# Varying a nanobody against a RelE/StbE family toxin

The starting design was a 117-residue nanobody modelled against helices and loops of a bacterial mRNA interferase, a RelE/StbE family toxin from a type II toxin-antitoxin system. All structures and binding effects here were computed, and none was measured.

Target: MIVSFQHRGLEEYFKTGSKRGIQPQHANKLSRVLSVLDQATTIEPILRIPGYRAHELVGDRKGFWSVRITGNWRVIFRFVGEDVELVDYLDYH

Starting nanobody: EVQLVESGGGLVQPGGSLTLSCAASGFTFSIDIMAWYRQAPGKKRELVAYIYYDGETDYMKSVKGRFTISRDNAKNSVYLQMNSLRAEDTAVYYCAATGLSSTELYWGQGTLVTVSS

Computed backbone of the complex, before any changes:
């Protein structure tokens, strides 16, 4: 399950459904990705989901995973045991 | 019980066309992503194309421009129109699907496509 967020707007969307802190056009994909992350216990099923382009990050984000939302927008996160932590939502160049 | 049933595979000549269909049943939740994979003899299964509930699609490079994925959300069905078929498209084609809250990827039994003279 998701135990923490780095992004306040995404956390609010997950907990309340408020779209104030996210791109409104991403709402459906964010809801789907968040539901997957909340159910996940390992990365392996997420790696197989078509279109997610899930991969491990390198450099200063090593240990984090990235899932594609649309364009350059990503959701990134890290596993802590069977839980997901530090969920963030950001625009990559 | 969740089931994905493919149909439409067969023998076709190079340059020919074929339409694959896959019907999903037994889902108690909305299907978010439907996809076609293929596995040629001695090769790993590879993603061919996918389509989201809202119609966003993408394709592997070698089929882009030749194959078209589409879906009918009312029937929980996905289709693959394959044109300009080549010998390298010979494979077992698998339908796959995932739901909004499921980490599981559900698979069909596969349908054989053979492209040969």
């Amino acid at each position: 399950m998701i135990v923490s967020f780095q992004h306040r707007g995404l956390e609010e969307y997950f907990k309340t459904g408020s779209k104030r802190g996210i791109q409104p056009q991403h709402a459906n994909k964010l809801s789907r990705v968040l539901s997957v992350l909340d159910q996940a216990t390992t990365i392996e099923p997420i790696l197989r989901i078509p279109g997610y382009r899930a991969h491990e990050l390198v450099g200063d984000r090593k240990g984090f995973w990235s899932v594609r939302i649309t364009g350059n927008w990503r959701v990134i996160f890290r596993f802590v045991g069977e839980d997901v932590e530090l969920v963030d939502y950001l625009d990559y160049h | 019980e969740v089931q994905l049933v493919e149909s439409g595979g067969g023998l076709v000549q190079p340059g020919g066309s074929l339409t694959l269909s896959c019907a999903a049943s037994g889902f108690t939740f909305s299907i978010d992503i439907m996809a076609w994979y293929r596995q040629a003899p001695g090769k790993k299964r590879e993603l061919v194309a996918y389509i989201y509930y809202d119609g966003e699609t993408d394709y592997m490079k070698s089929v882009k421009g030749r194959f078209t994925i589409s879906r009918d959300n009312a029937k929980n069905s996905v289709y693959l129109q394959m044109n300009s078929l080549r010998a390298e498209d010979t494979a077992v084609y698998y339908c796959a699907a995932t739901g909004l809250s499921s980490t599981e990827l559900y698979w069909g039994q596969g349908t054989l496509v053979t492209v040969s003279s």

Numbering runs sequentially along each chain, and residues are the nanobody's unless assigned to the target.

Ile33 and Ala35 of CDR1, framework Leu47 and Tyr50 of CDR2 gathered around the target's loop residue Pro50. Asp32, Glu56 and Asp58 formed salt bridges with target Arg32, Lys29 and Arg53, respectively, while framework Tyr37 hydrogen-bonded to the backbone of target Arg48. From CDR3, Leu100, Thr103 and Leu105 rested against the target's helices.

## Step 1: Tyr52 to Phe, Leu100 to Asp

Tyr52 in CDR2 grazed target Lys29, Arg32 and the Pro50 loop, while Leu100 lay against target Arg32. Under mutation to Phe and Asp, predicted affinity went down. The variant could not be placed reliably, and neither mutation could be blamed alone.

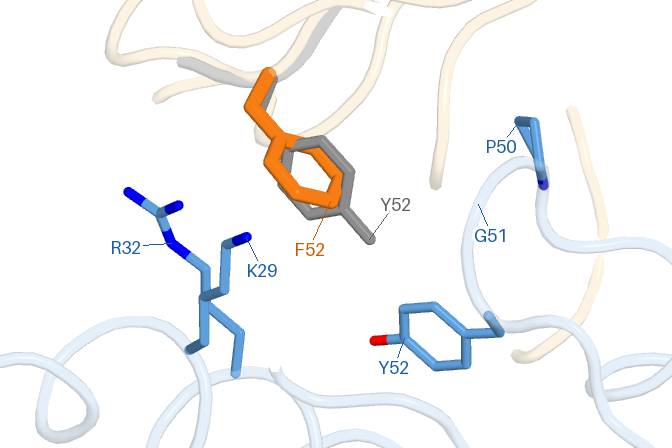
Tyr52 to Phe overlaid on the earlier pose, with the old side chain gray, the new one orange, and target Lys29, Arg32 and Pro50 to Tyr52 blue. Dashes in these pictures mark polar contacts in a single prediction; some don't hold up in repeat predictions, and the text doesn't count them.

## Step 2: Asp32 to Tyr, Tyr52 to Glu

Asp32 in CDR1 paired with target Arg32, whereas Tyr52 made only light contact. According to the prediction, the variant bound worse than the working design. Its pose was uncertain, but removing the charge at position 32 may have contributed.

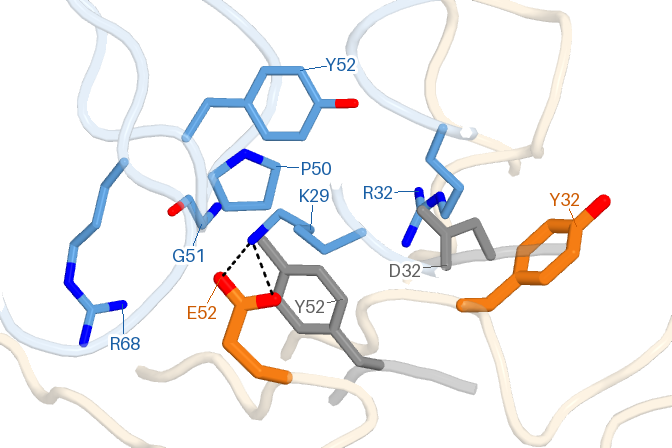
Asp32 to Tyr and Tyr52 to Glu, with target Lys29, Arg32, Pro50 and Arg68.

## Step 3: Ala35 to Lys, Leu100 to Asp

Ala35 touched target Pro50, and Leu100 touched target Arg32. The computed consequence of charging both positions was a large loss in binding. No dependable pose emerged; a long, charged lysine probably fitted poorly where a methyl group had met proline.

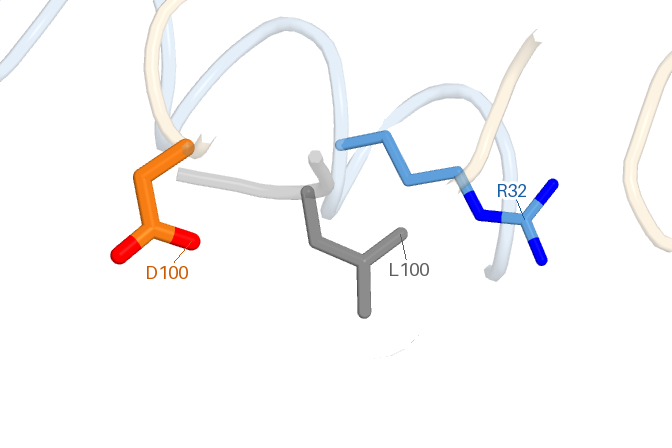
Leu100 to Asp overlaid on the earlier pose beside target Arg32.

## Step 4: Glu56 to Ser, Leu105 to Arg

Glu56 in CDR2 paired with target Lys29, and Leu105 leaned on target Arg48. With Ser and Arg in their places, modelled affinity fell sharply. The geometry was unresolved, though removing an acid and adding a base plausibly disfavored this positively charged surface.

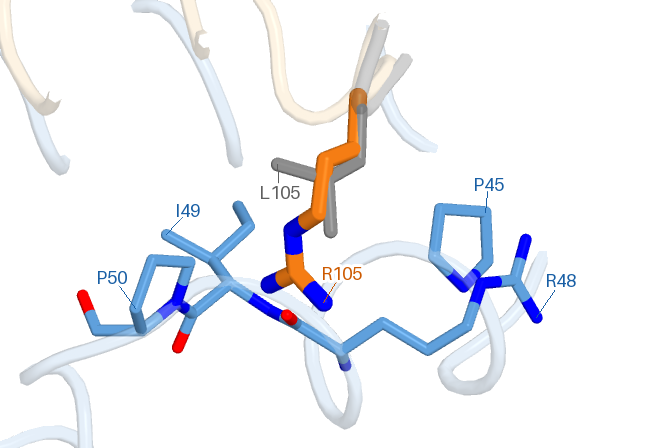
Leu105 to Arg on the earlier pose, with target Pro45, Arg48, Ile49 and Pro50.

## Step 5: Tyr52 to Arg, Tyr53 to Pro

Both CDR2 tyrosines brushed target Arg32, with Tyr52 also near target Lys29. The variant was predicted to bind far worse than the working design and had no clear placement. Arginine may have been repelled, or proline may have distorted the loop.

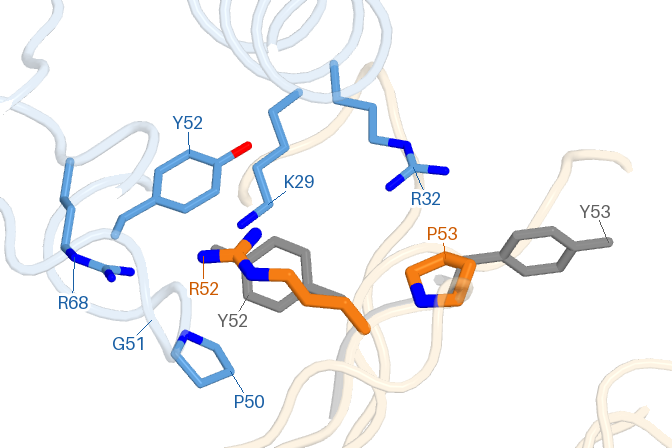
Tyr52 to Arg and Tyr53 to Pro on the earlier pose, with target Lys29, Arg32 and Arg68.

## Step 6: Leu100 to Gln, Leu105 to Glu

These CDR3 leucines lay against target Arg32 and Arg48, respectively. Making both polar brought a large predicted loss in complex formation. No trustworthy structure resulted, but the leucines may have supplied useful packing along the arginines' hydrocarbon stems.

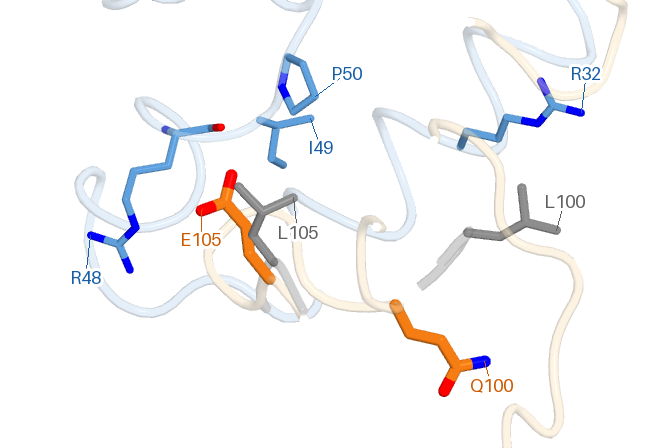
Leu100 to Gln and Leu105 to Glu on the earlier pose, with target Arg32 and Arg48 to Pro50.

## Step 7: Ile33 to Tyr

Ile33 nestled against target Pro50 and target Tyr52. Under this single mutation, computed affinity dropped steeply. The variant found no settled pose, and the likely inference was that the site could not accommodate a larger aromatic side chain.

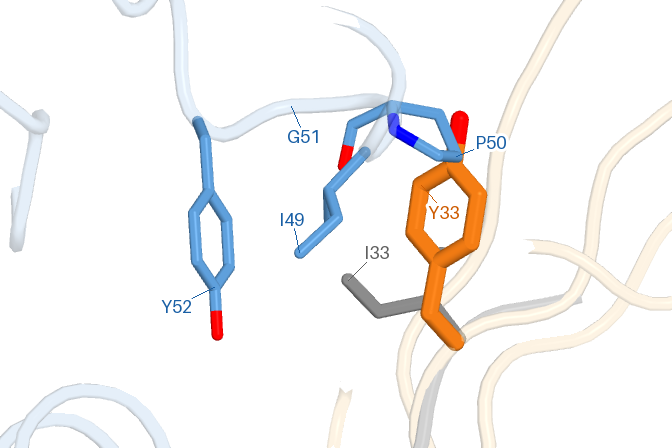
Ile33 to Tyr on the earlier pose, beside target Ile49 to Tyr52.

## Step 8: Tyr52 to Met

Tyr52 skimmed target Lys29, Arg32 and the Pro50 loop. According to the prediction, the Met variant bound about as well as the working design, which stayed unchanged. Methionine packed against target Gly51, suggesting that the aromatic ring was dispensable here.

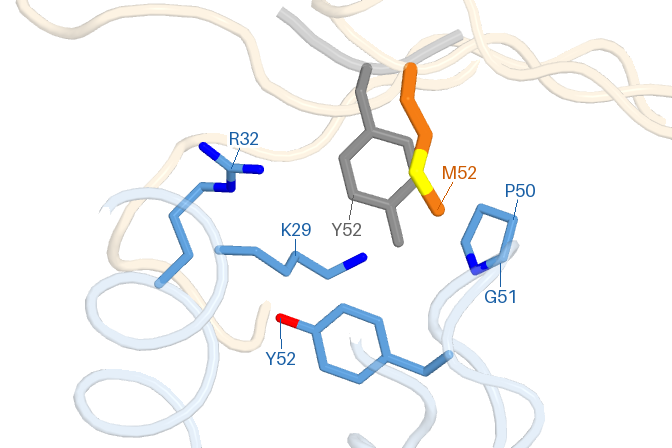
Tyr52 to Met, with target Lys29, Arg32 and Pro50 to Tyr52.

## Step 9: Ile33 to Tyr, Thr103 to Val

Ile33 met the target's Pro50 loop, and Thr103 contacted target Val36, Ala40 and Pro45. The modelled result was a large loss in binding, without a reliable pose. Tyr33 alone had already done comparable harm, so the effect of valine remained unknown.

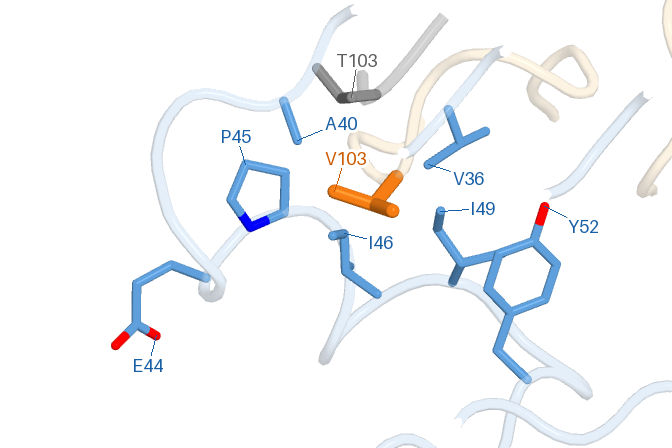
Thr103 to Val on the earlier pose, with target Val36, Ala40, Pro45 and Ile49.

## Step 10: Thr98 to Ile, Leu100 to Arg

In CDR3, Thr98 only just reached target Ile49, while Leu100 rested on target Arg32. Under the two mutations, predicted affinity went up, and the variant became the working design.

Ile98 packed against target Ile49, and Tyr52 gained a hydrogen bond to the backbone of target Pro50. Arg100 sat close to the like charge of target Arg32, while Ala35, Thr103 and Leu105 lost their packing against target Pro50, Ala40 and Arg48, respectively. The new hydrophobic contact may have outweighed these costs, although neither mutation was tested alone.

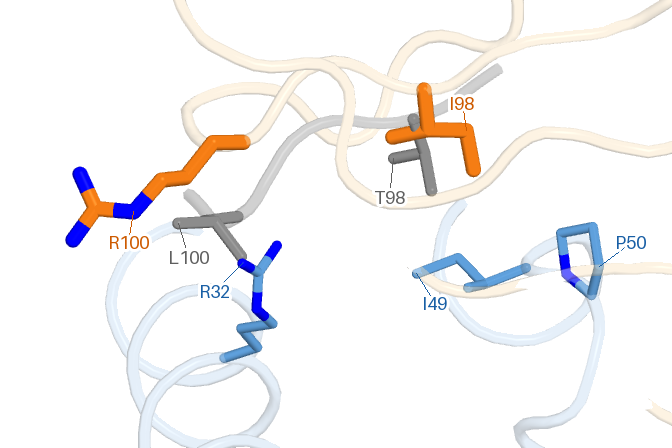
Thr98 to Ile and Leu100 to Arg, with target Arg32, Ile49 and Pro50.

## Step 11: Tyr50 to His

Tyr50 covered target Pro50 and Gly51. The His variant was predicted to bind far worse than the working design. Its placement was doubtful, leaving no contacts to explain the drop.

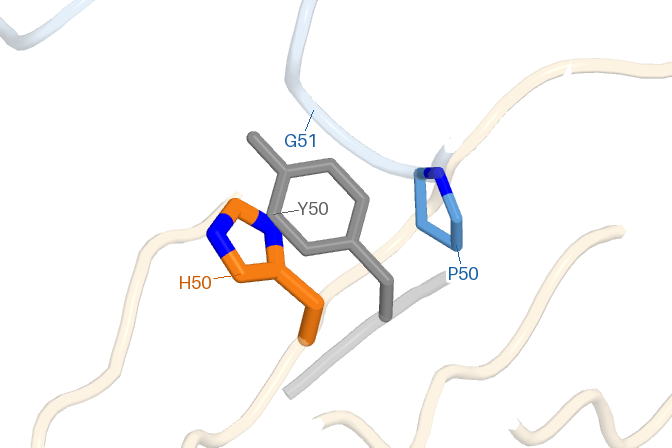
Tyr50 to His beside target Pro50 and Gly51.

## Step 12: Arg100 to Gln

Arg100 stood near the positive charge of target Arg32. Neutral glutamine made essentially no difference to computed binding, and arginine was retained. Gln100 only grazed target Arg32, suggesting that a positive charge here had little net value in this design.

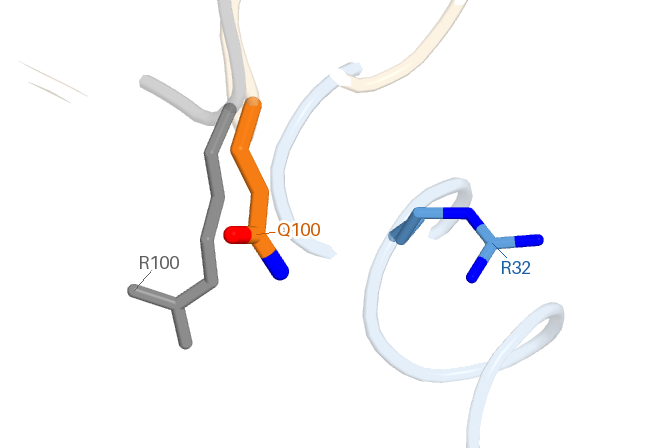
Arg100 to Gln beside target Arg32.

## Step 13: Asp32 to Leu

Asp32 both packed against target Arg32 and formed a salt bridge with it. Under mutation to Leu, expected affinity fell sharply, and no firm pose remained. Leucine has a similar branched outline but no charge, which pointed to the salt bridge as important.

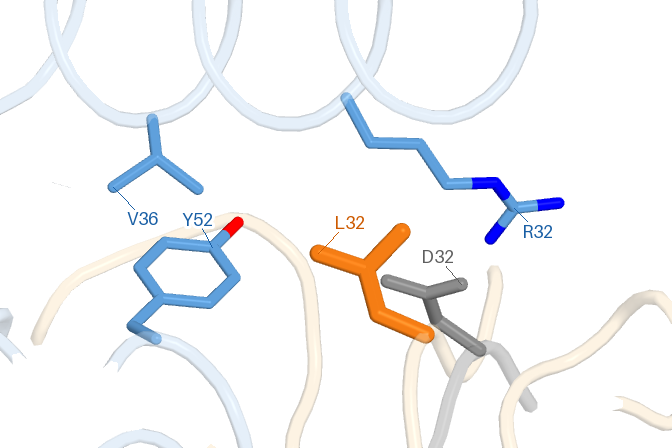
Asp32 to Leu on the earlier pose, with target Arg32, Val36 and Tyr52.

## Step 14: Glu56 to Ala

Glu56 formed an ion pair with target Lys29. According to the prediction, the Ala variant bound far worse than the working design. It could not be positioned with confidence, probably because the missing carboxylate had helped anchor CDR2.

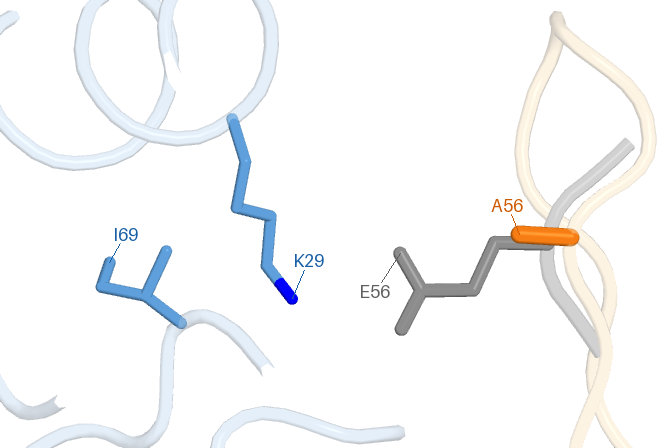
Glu56 to Ala on the earlier pose, with target Lys29 and Ile69.

## Step 15: Asp32 to Glu, Tyr50 to Trp

Asp32 held target Arg32, and Tyr50 lay over target Pro50 and Gly51. Enlarging both produced a large computed loss in complex formation. The pose was unreliable; either side chain may have been too big despite keeping its chemical class.

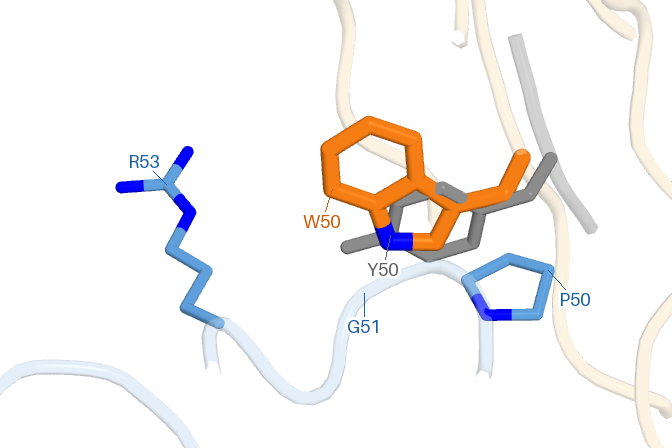
Tyr50 to Trp, with target Pro50, Gly51 and Arg53.

## Step 16: Tyr50 to Asn

The ring lying over target Pro50 and Gly51 was exchanged for a small amide. Under this mutation, modelled affinity rose, and Asn50 joined the working design.

Asn50 still touched target Pro50, and Ala35 regained its contact there. Asp54 gained a salt bridge to target Lys29, and Glu56 a hydrogen bond to target Thr70. In exchange, Tyr52 lost its bond to the target backbone, and Ile98 and Thr103 lost their packing against target Ile49 and Val36. Asparagine, smaller than any ring tried here, may have let CDR2 settle into better polar contacts.

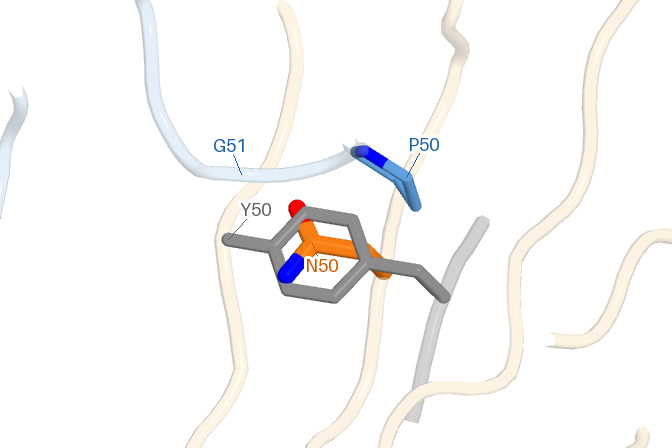
Tyr50 to Asn beside target Pro50 and Gly51.

## Step 17: Arg100 to Leu

In the working design, Arg100 now hydrogen-bonded to target Ser31. The Leu variant was predicted to bind far worse. Leu100 packed against target Arg32, and Tyr52 gained a hydrogen bond to the backbone of target Gly51, but these apparently did not make up for arginine's polar contact in this setting.

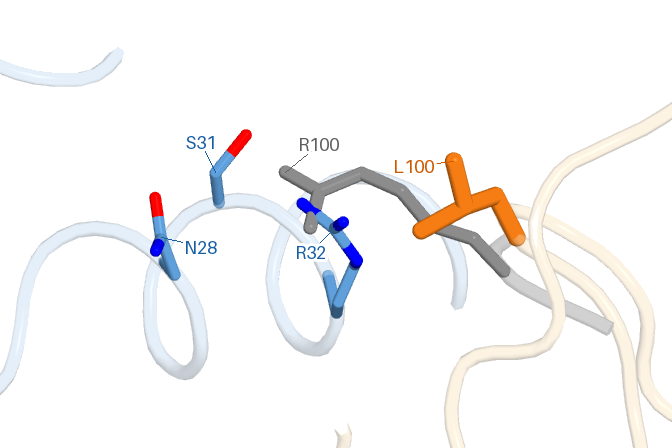
Arg100 to Leu, with target Asn28, Ser31 and Arg32.

## Step 18: Glu56 to Lys, Ser102 to Ile

Glu56 engaged target Lys29 and Thr70, while Ser102 in CDR3 lightly touched target Arg32, Val36 and Ile49. The predicted consequence was a large loss in binding, with no secure pose. Charge reversal beside target Lys29 was a likely cause, given the Ala56 result, though Ile102 could have contributed.

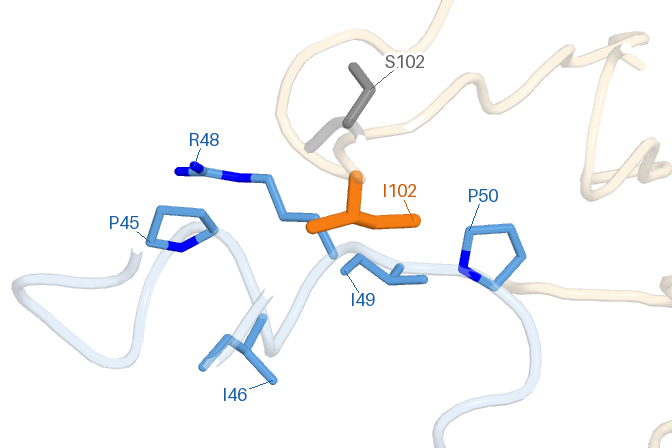
Ser102 to Ile on the earlier pose, with target Pro45, Ile46 and Arg48 to Pro50.

## Step 19: Tyr53 to Asp, Arg100 to Leu

Tyr53 had no lasting contact with the target, and Arg100 hydrogen-bonded to target Ser31. Under the two mutations, computed affinity went up, and both were kept.

Asp53 formed a salt bridge with target Arg32, against which Leu100 also packed. Ile98 returned to target Ile49, while Ser101 lost a hydrogen bond to target Ser35. Because Leu100 alone had been harmful in the same background, the gain could be traced to adding Asp53, probably through its new ion pair.

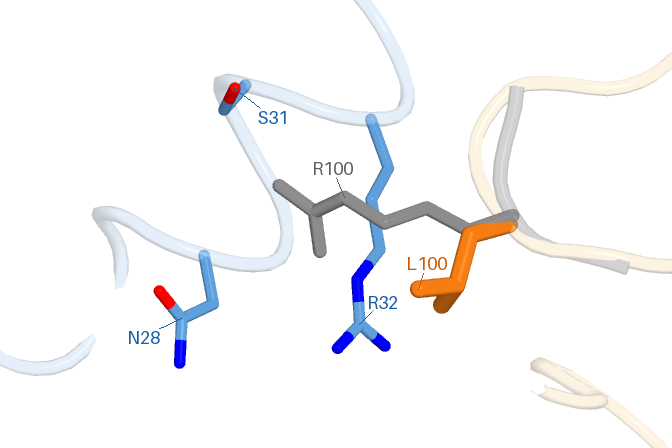
Arg100 to Leu, with target Asn28, Ser31 and Arg32.

## The resulting design

The best design came from step 19 and was predicted to bind far better than the start. It carried Tyr50 to Asn, Tyr53 to Asp and Thr98 to Ile, with position 100 back at leucine, and its interface was modelled with confidence.

Final nanobody: EVQLVESGGGLVQPGGSLTLSCAASGFTFSIDIMAWYRQAPGKKRELVANIYDDGETDYMKSVKGRFTISRDNAKNSVYLQMNSLRAEDTAVYYCAAIGLSSTELYWGQGTLVTVSS

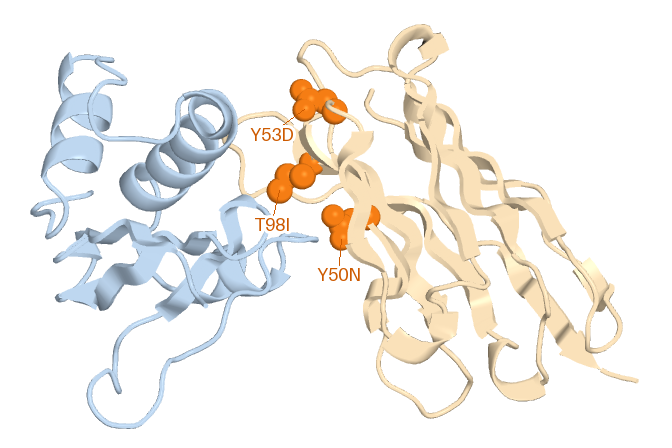
The whole final complex, with the target pale blue, the nanobody pale orange and side chains that differ from the start as orange spheres.

## What this target wants from a binder

The predictions favored acidic side chains facing the target's basic ones: Asp32 and Asp53 at target Arg32, Asp54 and Glu56 at target Lys29, and Asp58 at target Arg53. In the final model, Glu56 also reached target Arg68 and Thr70.

They also favored a close fit around target Pro50, provided by aliphatic Ile33, Ala35, Leu47 and Leu105 together with the small Asn50. Alongside, hydrophobic Ile98 met target Ile49, and Thr103 met target Val36 and Pro45. Position 52 accepted Met as well as Tyr in the starting design. Position 100 depended on its surroundings: with Asn50 present, leucine fared poorly until Asp53 accompanied it.

The predictions argued against removing the acids at positions 32 and 56, and against Tyr at 33 or His at 50. Lys35, Trp50, Pro53 and charged residues at 105 also appeared in strongly disfavored variants, though only alongside other mutations, so their individual costs remained uncertain.